# Mutational analysis of a minibinder designed against a bleomycin resistance protein

Target, bleomycin resistance protein from Rhodobacterales: MTLEYLNATPVLRVSDYQRAKAFYMDVLGFKQINEAGDPVPGFGIFEAGSARVFLHSWDGAEAAYDGWRGYFYVPDMDGMIAHLQAKGLPFKGPEDTFYGMREIEVTDPDGNVLCFGRDVEP

Starting binder, 92 residues: GEEEERRHRKQIGLLTANFFLTLEAAPDADEEEVEAILDRYFDRLEALLAEGITEADRESLIASARQLLGRQFPEIADALVDRVLEERAAAQ

Here is the predicted structure of the unmutated complex.
Amino acid sequence: MTLEYLNATPVLRVSDYQRAKAFYMDVLGFKQINEAGDPVPGFGIFEAGSARVFLHSWDGAEAAYDGWRGYFYVPDMDGMIAHLQAKGLPFKGPEDTFYGMREIEVTDPDGNVLCFGRDVEP
Amino acid sequence: GEEEERRHRKQIGLLTANFFLTLEAAPDADEEEVEAILDRYFDRLEALLAEGITEADRESLIASARQLLGRQFPEIADALVDRVLEERAAAQ
Repeated sequence: MTLEYLNATPVLRVSDYQRAKAFYMDVLGFKQINEAGDPVPGFGIFEAGSARVFLHSWDGAEAAYDGWRGYFYVPDMDGMIAHLQAKGLPFKGPEDTFYGMREIEVTDPDGNVLCFGRDVEP
Repeated sequence: GEEEERRHRKQIGLLTANFFLTLEAAPDADEEEVEAILDRYFDRLEALLAEGITEADRESLIASARQLLGRQFPEIADALVDRVLEERAAAQ
């Protein structure tokens, strides 16, 4: 028997749910699928194409960590870079890595570092 | 207190995530299967009510069920939620 999984979902801790929601929706282009908690929501499900993240504030922001909280394979790296530049959002990169990926790193308002990448053209 | 309140917020989020993932794993479910999934969700919701989540949280969780079911099974979602809630209320 070969183990298979349907998907994997980064679960990201944030200190201010509404601020994080706005960042993922307005800057990174995610759509909100659902959120929970009333009167003050503190959990949400967000998708962009086939990518998905859960955001939650019930534990506050994650401890500082300069590594990746998620890696996203994107269809159009140059287009994403132009989008972020037009928004004035700082990001690290682009970098063409030794393993053949063009990558940027975006840090959300709570310090979660996300890497976005696409194959360097042959 | 603050620890218990935080635990309830986590439980609410996890219940919602579980419902979402369960529906995603059952794209071809028939109405009977969807009803069973929804019934289990409400069983878990009632367990959380017994642990002290608020009526506002209950209302939010019902709204989430409508939204998540409506995303995947739009033809039956609201009617099914209404029917199951009525049946559960009558059984009390």

The site comprised a stretch of target β-sheet and its adjoining loops. The strands presented a hydrophobic patch (I33, F43, I45, F54) bordered by N34, E47 and R52, and the loops contributed D38, W58 and D59. Helix 1 of the starting binder ran from target W58 across the patch, while helix 3 lay along target I33, N34 and D38. All structures and effects on binding described here were computational predictions, plausible but unmeasured.

(1) The binder bearing G13M/F20W was predicted to underperform the starting design, which remained the template, the best design so far and the basis for the next mutant. Binder F20 had rested against target I33, I45, R52 and F54, and binder G13 had only grazed target F43 and W58. The mutant could not be placed reliably on the target. Both mutations added bulk, so crowding was a possible cause, although neither was tested alone.

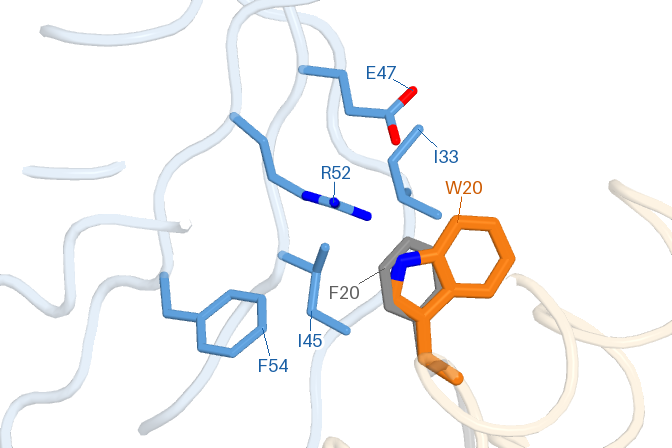
Binder mutation F20W beside target I33, I45, R52 and F54, with the old side chain in gray, the new one in orange and target residues in blue. Throughout, dashed lines are the polar contacts of just the one model drawn; the text counts only contacts that most of the models share.

(2) The predicted consequence of R9N/T16V/F20Y was strengthened binding, and this mutant became the template. Binder Y20 kept the packing of the phenylalanine and added hydrogen bonds to target E47 and R52, as suits a hydroxyl-bearing ring at the charged rim of a hydrophobic patch. Binder R9 had scarcely reached target W58, whereas N9 lay against target G37 and D38 and hydrogen-bonded to the D38 backbone. T16V shifted that residue's packing from target A36 and F43 to N34. Binder D57 also came against target D38, bringing two negative charges together. The new hydrogen bonds may have accounted for the gain, but the three mutations were not separated.

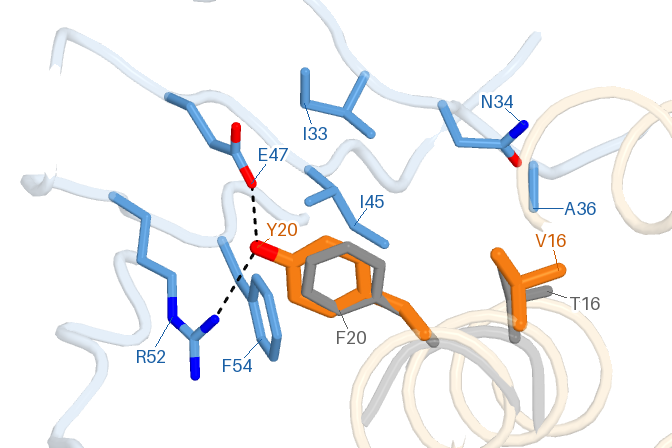
Binder mutations F20Y and T16V with target I33, N34, A36, I45, E47, R52 and F54.

(3) When E5I/V16S was introduced into the template, predicted binding was greatly weakened. Binder V16 had packed against target N34, while binder E5 had made only marginal contact with target D38 and P39. No dependable binding mode emerged for the mutant. Exchanging valine for the smaller, polar serine may have removed useful packing, though a contribution from E5I could not be excluded.

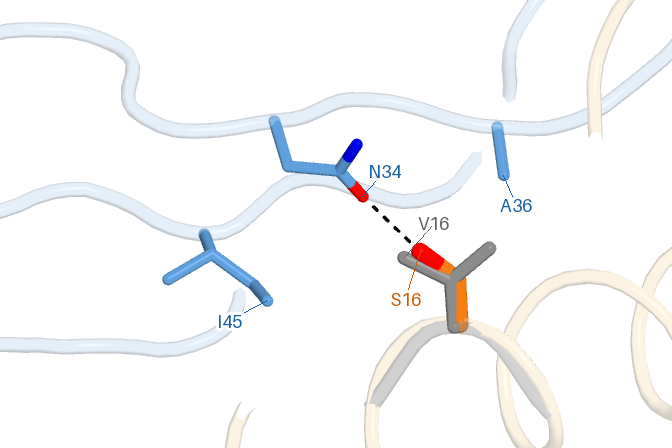
Binder mutation V16S with target N34, A36 and I45.

(4) The K10F/L21R mutant was predicted to fall far short of the template. Binder K10 had lain against target W58, and binder L21 against target F54. The mutant's placement was too uncertain to assign new contacts. Arginine at position 21 would have put a charge at the hydrophobic patch, and a rigid ring at position 10 may have fitted the tryptophan less well than the flexible lysine chain.

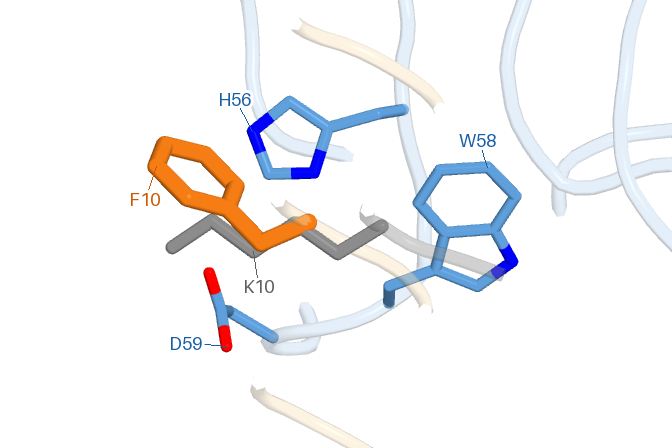
Binder mutation K10F with target H56, W58 and D59.

(5) R6V/D57L resulted in much stronger predicted binding, and both mutations were carried forward. Binder V6 packed against target W58, as R6 had. In helix 3, binder L57 kept the contact with target D38 but no longer set a carboxylate against it. Binder H8 gained packing and a hydrogen bond with that same aspartate, and the backbone of binder N9 gained a hydrogen bond to target W58. Relief of charge repulsion was a plausible explanation, although D57L was not tested apart from R6V.

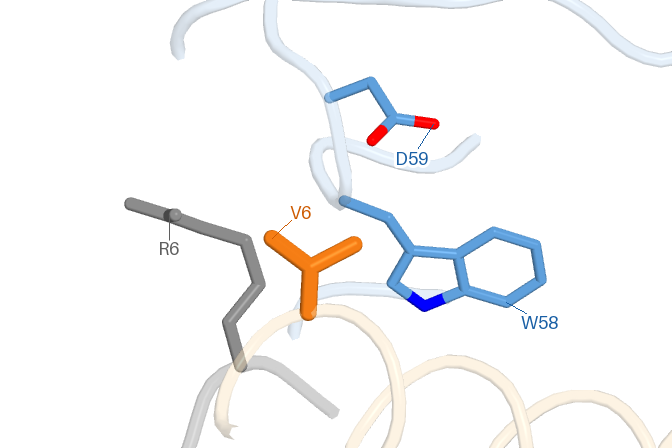
Binder mutation R6V with target W58 and D59.

(6) With E5R/A56G introduced, modelled binding improved, and the mutant replaced the template. Neither position made a steady target contact before or after mutation. The gains appeared in the binder loop preceding helix 3, where the I53 backbone and T54 hydrogen-bonded to target D38, and T54 packed against target P39. Glycine may have let this loop settle closer, or arginine may have complemented the acidic target surface from a distance. Either effect would have been indirect.

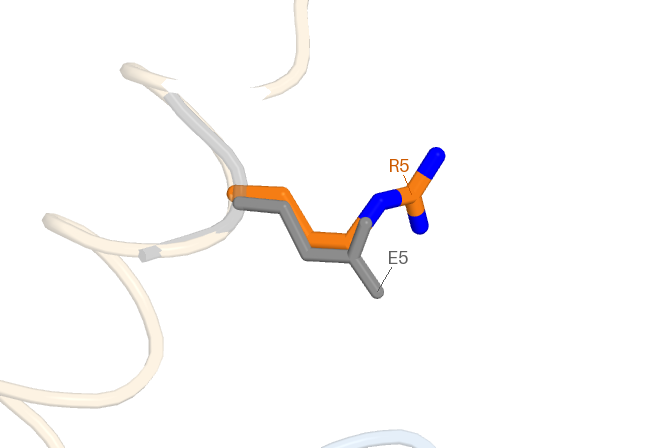
Binder mutation E5R, with no target residue near enough to be drawn.

(7) The binder bearing K10L/V16F/E24R was predicted to perform far below the template. Binder K10 had packed against target W58 and formed a salt bridge with target D59, binder E24 had paired with target R52, and binder V16 had fitted against target N34 and A36. No reliable complex was obtained. The mutations removed the binder's partner charge from both salt bridges, placed an arginine near target R52 and put a large ring where valine had sufficed. Any of these could have contributed.

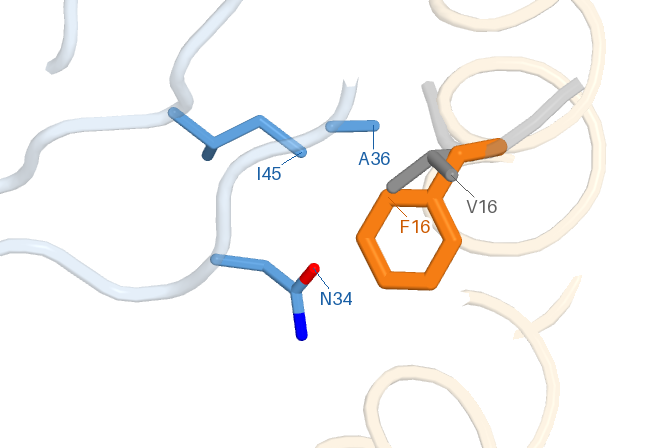
Binder mutation V16F, laid onto the template's pose, with target N34, A36 and I45.

(8) The computed consequence of S64Q/Q67E was a large loss of binding. Binder Q64 kept the serine's hydrogen bond to target N34, packed against that residue and added a bond to the target E35 backbone. However, binder Q67 had hydrogen-bonded to target N34 and the I33 backbone, and E67 hardly reached either. The contacts of binder I53 with target D38 and binder T54 with target P39 were also lost. Unlike an amide, a carboxylate cannot donate a hydrogen bond, and this may have outweighed any benefit at position 64.

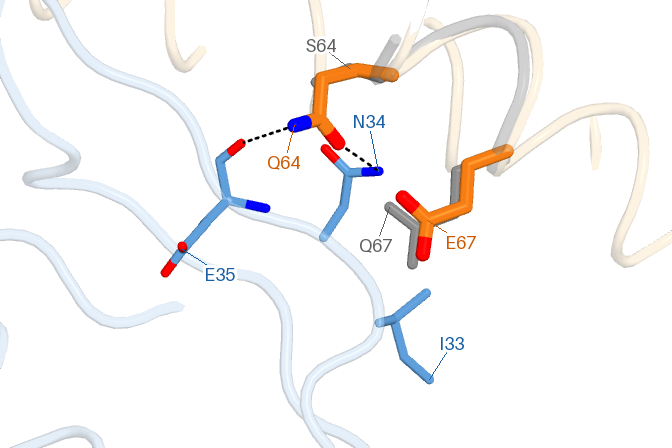
Binder mutations S64Q and Q67E with target I33, N34 and E35.

(9) When A25F/L68M was introduced, predicted binding was weakened. Binder F25 packed against target L6 and N7, where alanine had only brushed L6, and binder M68 retained the leucine's contact with target N34. Elsewhere, binder E24 came close to the like-charged target E47, and three binder–target contacts disappeared: I12–G37, I53–D38 and T54–P39. The added ring may have shifted the binder, gaining contact at one end of the site at the expense of the other.

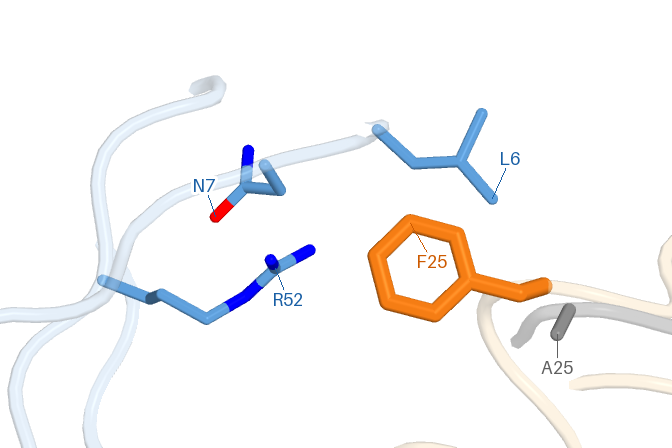
Binder mutation A25F with target L6, N7 and R52.

(10) The V16A/G52P/L57F mutant was predicted to underperform the template by a wide margin. In the template, binder V16 contacted target N34 and A36, binder L57 rested on target D38, and binder G52 lay at the fringe of that aspartate. The mutant had no well-defined position on the target. Reduced packing at position 16, a stiffened loop at 52 and excess bulk at 57 were all possible causes.

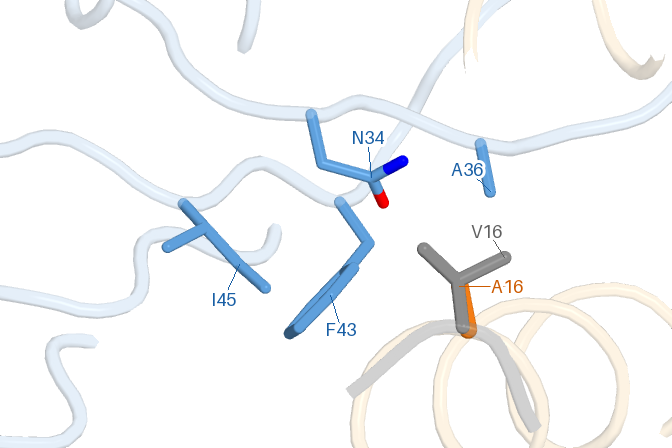
Binder mutation V16A with target N34, A36, F43 and I45.

(11) I12G/E24Q led to much weaker predicted binding. Binder I12 had covered target A36 and G37, whereas glycine made no lasting contact. Binder Q24 lacked the glutamate's salt bridge to target R52 and only skimmed that residue and target E47. Binder V6 lost contact with target W58, as did binder H8 with target D38. New packing of binder R5 against target P39, and of binder N9 and L57 against target G37, apparently did not compensate.

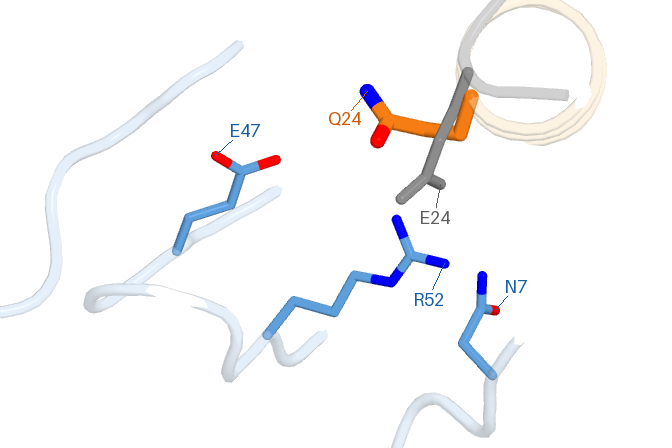
Binder mutation E24Q with target N7, E47 and R52.

(12) On introduction of K10R/A17K/L57F, modelled binding fell sharply. Each mutated binder residue kept its partners: R10 with target W58 and D59, K17 with target F43 and F54, and F57 with target D38. However, binder H8 and I12 lost their contacts with target D38 and G37, respectively. Burying a lysine against two phenylalanines is generally costly and may have contributed, but its effect was not isolated.

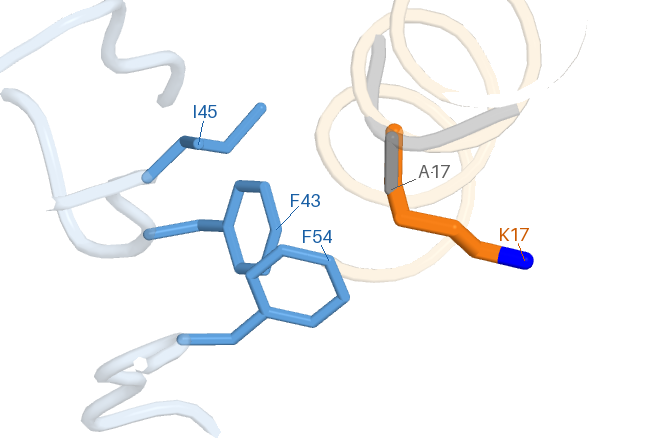
Binder mutation A17K with target F43, I45 and F54.

(13) The binder bearing N9S/L57F was predicted to perform much worse than the template. Binder S9 retained the main-chain hydrogen bond to target W58 but lacked the asparagine's bond to the target D38 backbone. Binder F57 contacted target G37 as well as D38, and binder Q67 gained packing against target N34, while binder V6 and H8 disengaged from target W58 and D38. Serine may have been too short to reach the loop. L57F had now appeared in three poorly performing mutants, suggesting an awkward fit, though always alongside other mutations.

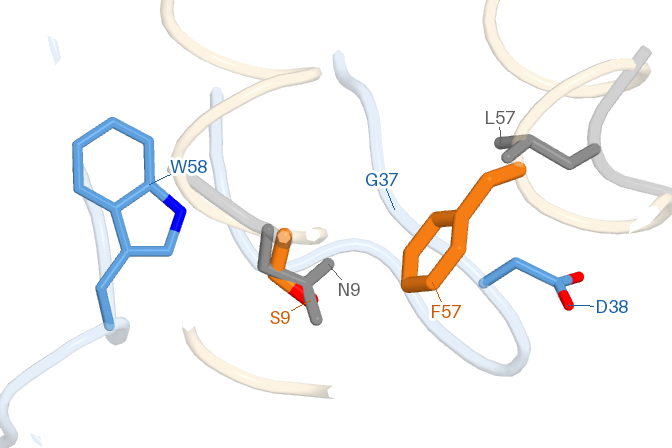
Binder mutations N9S and L57F with target G37, D38 and W58.

(14) The expected consequence of A17L/Q67L was weakened binding. Binder L17 packed against target F43 and F54, as alanine had, and gained no new partner. Binder L67 could not form the glutamine's hydrogen bonds to target I33 and N34 and made little contact. Packing of binder Y20 against target E47 and binder T54 against target P39 was also lost. As in mutant 8, the result was consistent with a need for an amide at position 67.

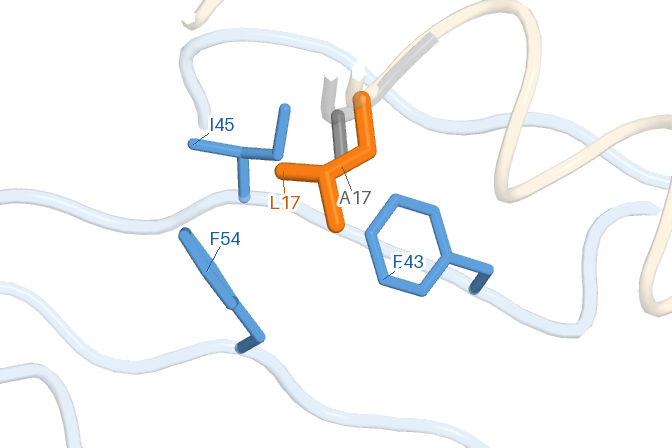
Binder mutation A17L with target F43, I45 and F54.

(15) When N9F/L14I was introduced, computed binding was greatly weakened. Binder F9 packed against target G37, G42 and W58 but made neither of the hydrogen bonds that N9 had formed with target D38 and W58. Binder L14 had rested on that tryptophan, whereas the β-branched I14 scarcely met it. Binder V6 and H8 again lost their contacts. The added aromatic surface appeared to be a poor exchange for these interactions.

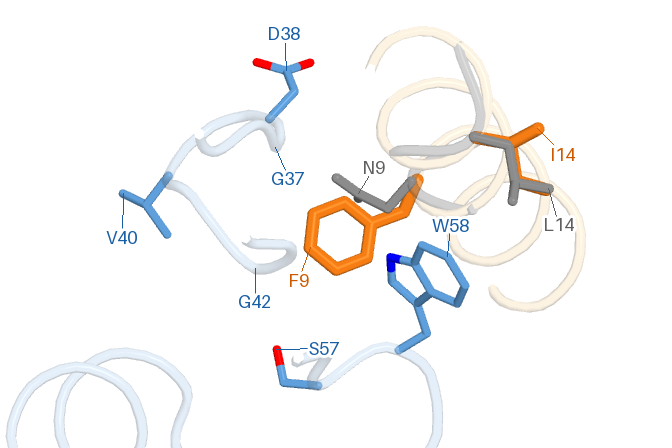
Binder mutations N9F and L14I with target G37, D38, G42 and W58.

(16) The L21W/Q67N mutant was predicted to trail the template by a large margin. Binder W21 packed against target F54 as leucine had, with no additional partner despite its size. Binder N67 kept the hydrogen bond to target N34 but not the one to the target I33 backbone, and binder I53 lost its bond to target D38. Side-chain length at position 67 may therefore have mattered as well as the amide, although the tryptophan could also have been responsible.

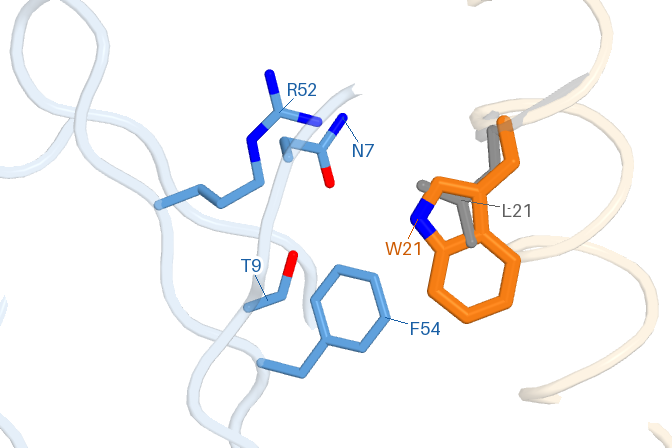
Binder mutation L21W with target N7, T9, R52 and F54.

The best design overall was mutant 6, which carried E5R/R6V/R9N/T16V/F20Y/A56G/D57L. It was predicted to bind far better than the starting design, and its interface was modelled with confidence.

Final binder: GEEERVRHNKQIGLLVANFYLTLEAAPDADEEEVEAILDRYFDRLEALLAEGITEGLRESLIASARQLLGRQFPEIADALVDRVLEERAAAQ

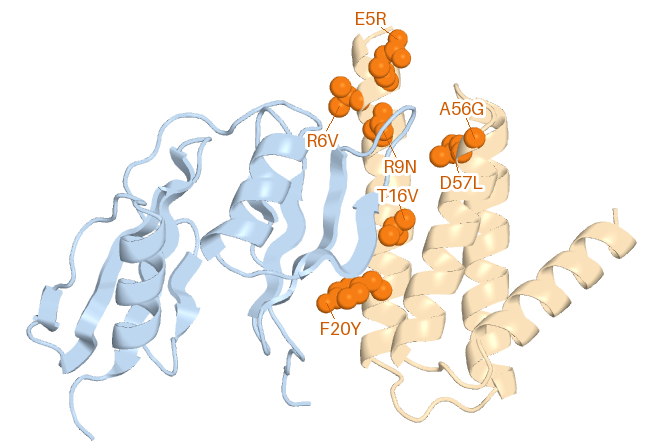
The final complex, with the target in pale blue, the binder in pale orange and side chains that differ from the start as orange spheres.

At the target's hydrophobic patch, the predictions favored a tyrosine at binder position 20, able both to pack and to hydrogen-bond to target E47 and R52, flanked by the modest aliphatic side chains of binder V16, A17 and L21. Binder V6, K10 and L14 supplied aliphatic surface for target W58, and binder I12 did so for target A36 and G37. Around target D38, the favored arrangement combined an uncharged leucine at binder position 57 with hydrogen bonds from binder H8, N9, T54 and the I53 backbone. Binder S64 and Q67 hydrogen-bonded to the target strand at I33 and N34, with binder L68 packed alongside. Binder K10, E24 and R71 provided opposite charges for target D59, R52 and E47, respectively.

The predictions disfavored mutants with larger or charged residues at binder positions 17 and 21, with serine, alanine or phenylalanine at 16, tryptophan at 20 or phenylalanine at 57, or without the template's N9, E24 or Q67. They also argued against an acidic residue facing target D38, and against added contacts that loosened the hold on that loop. Because every mutant combined two or more mutations, these preferences at individual positions remained inferences.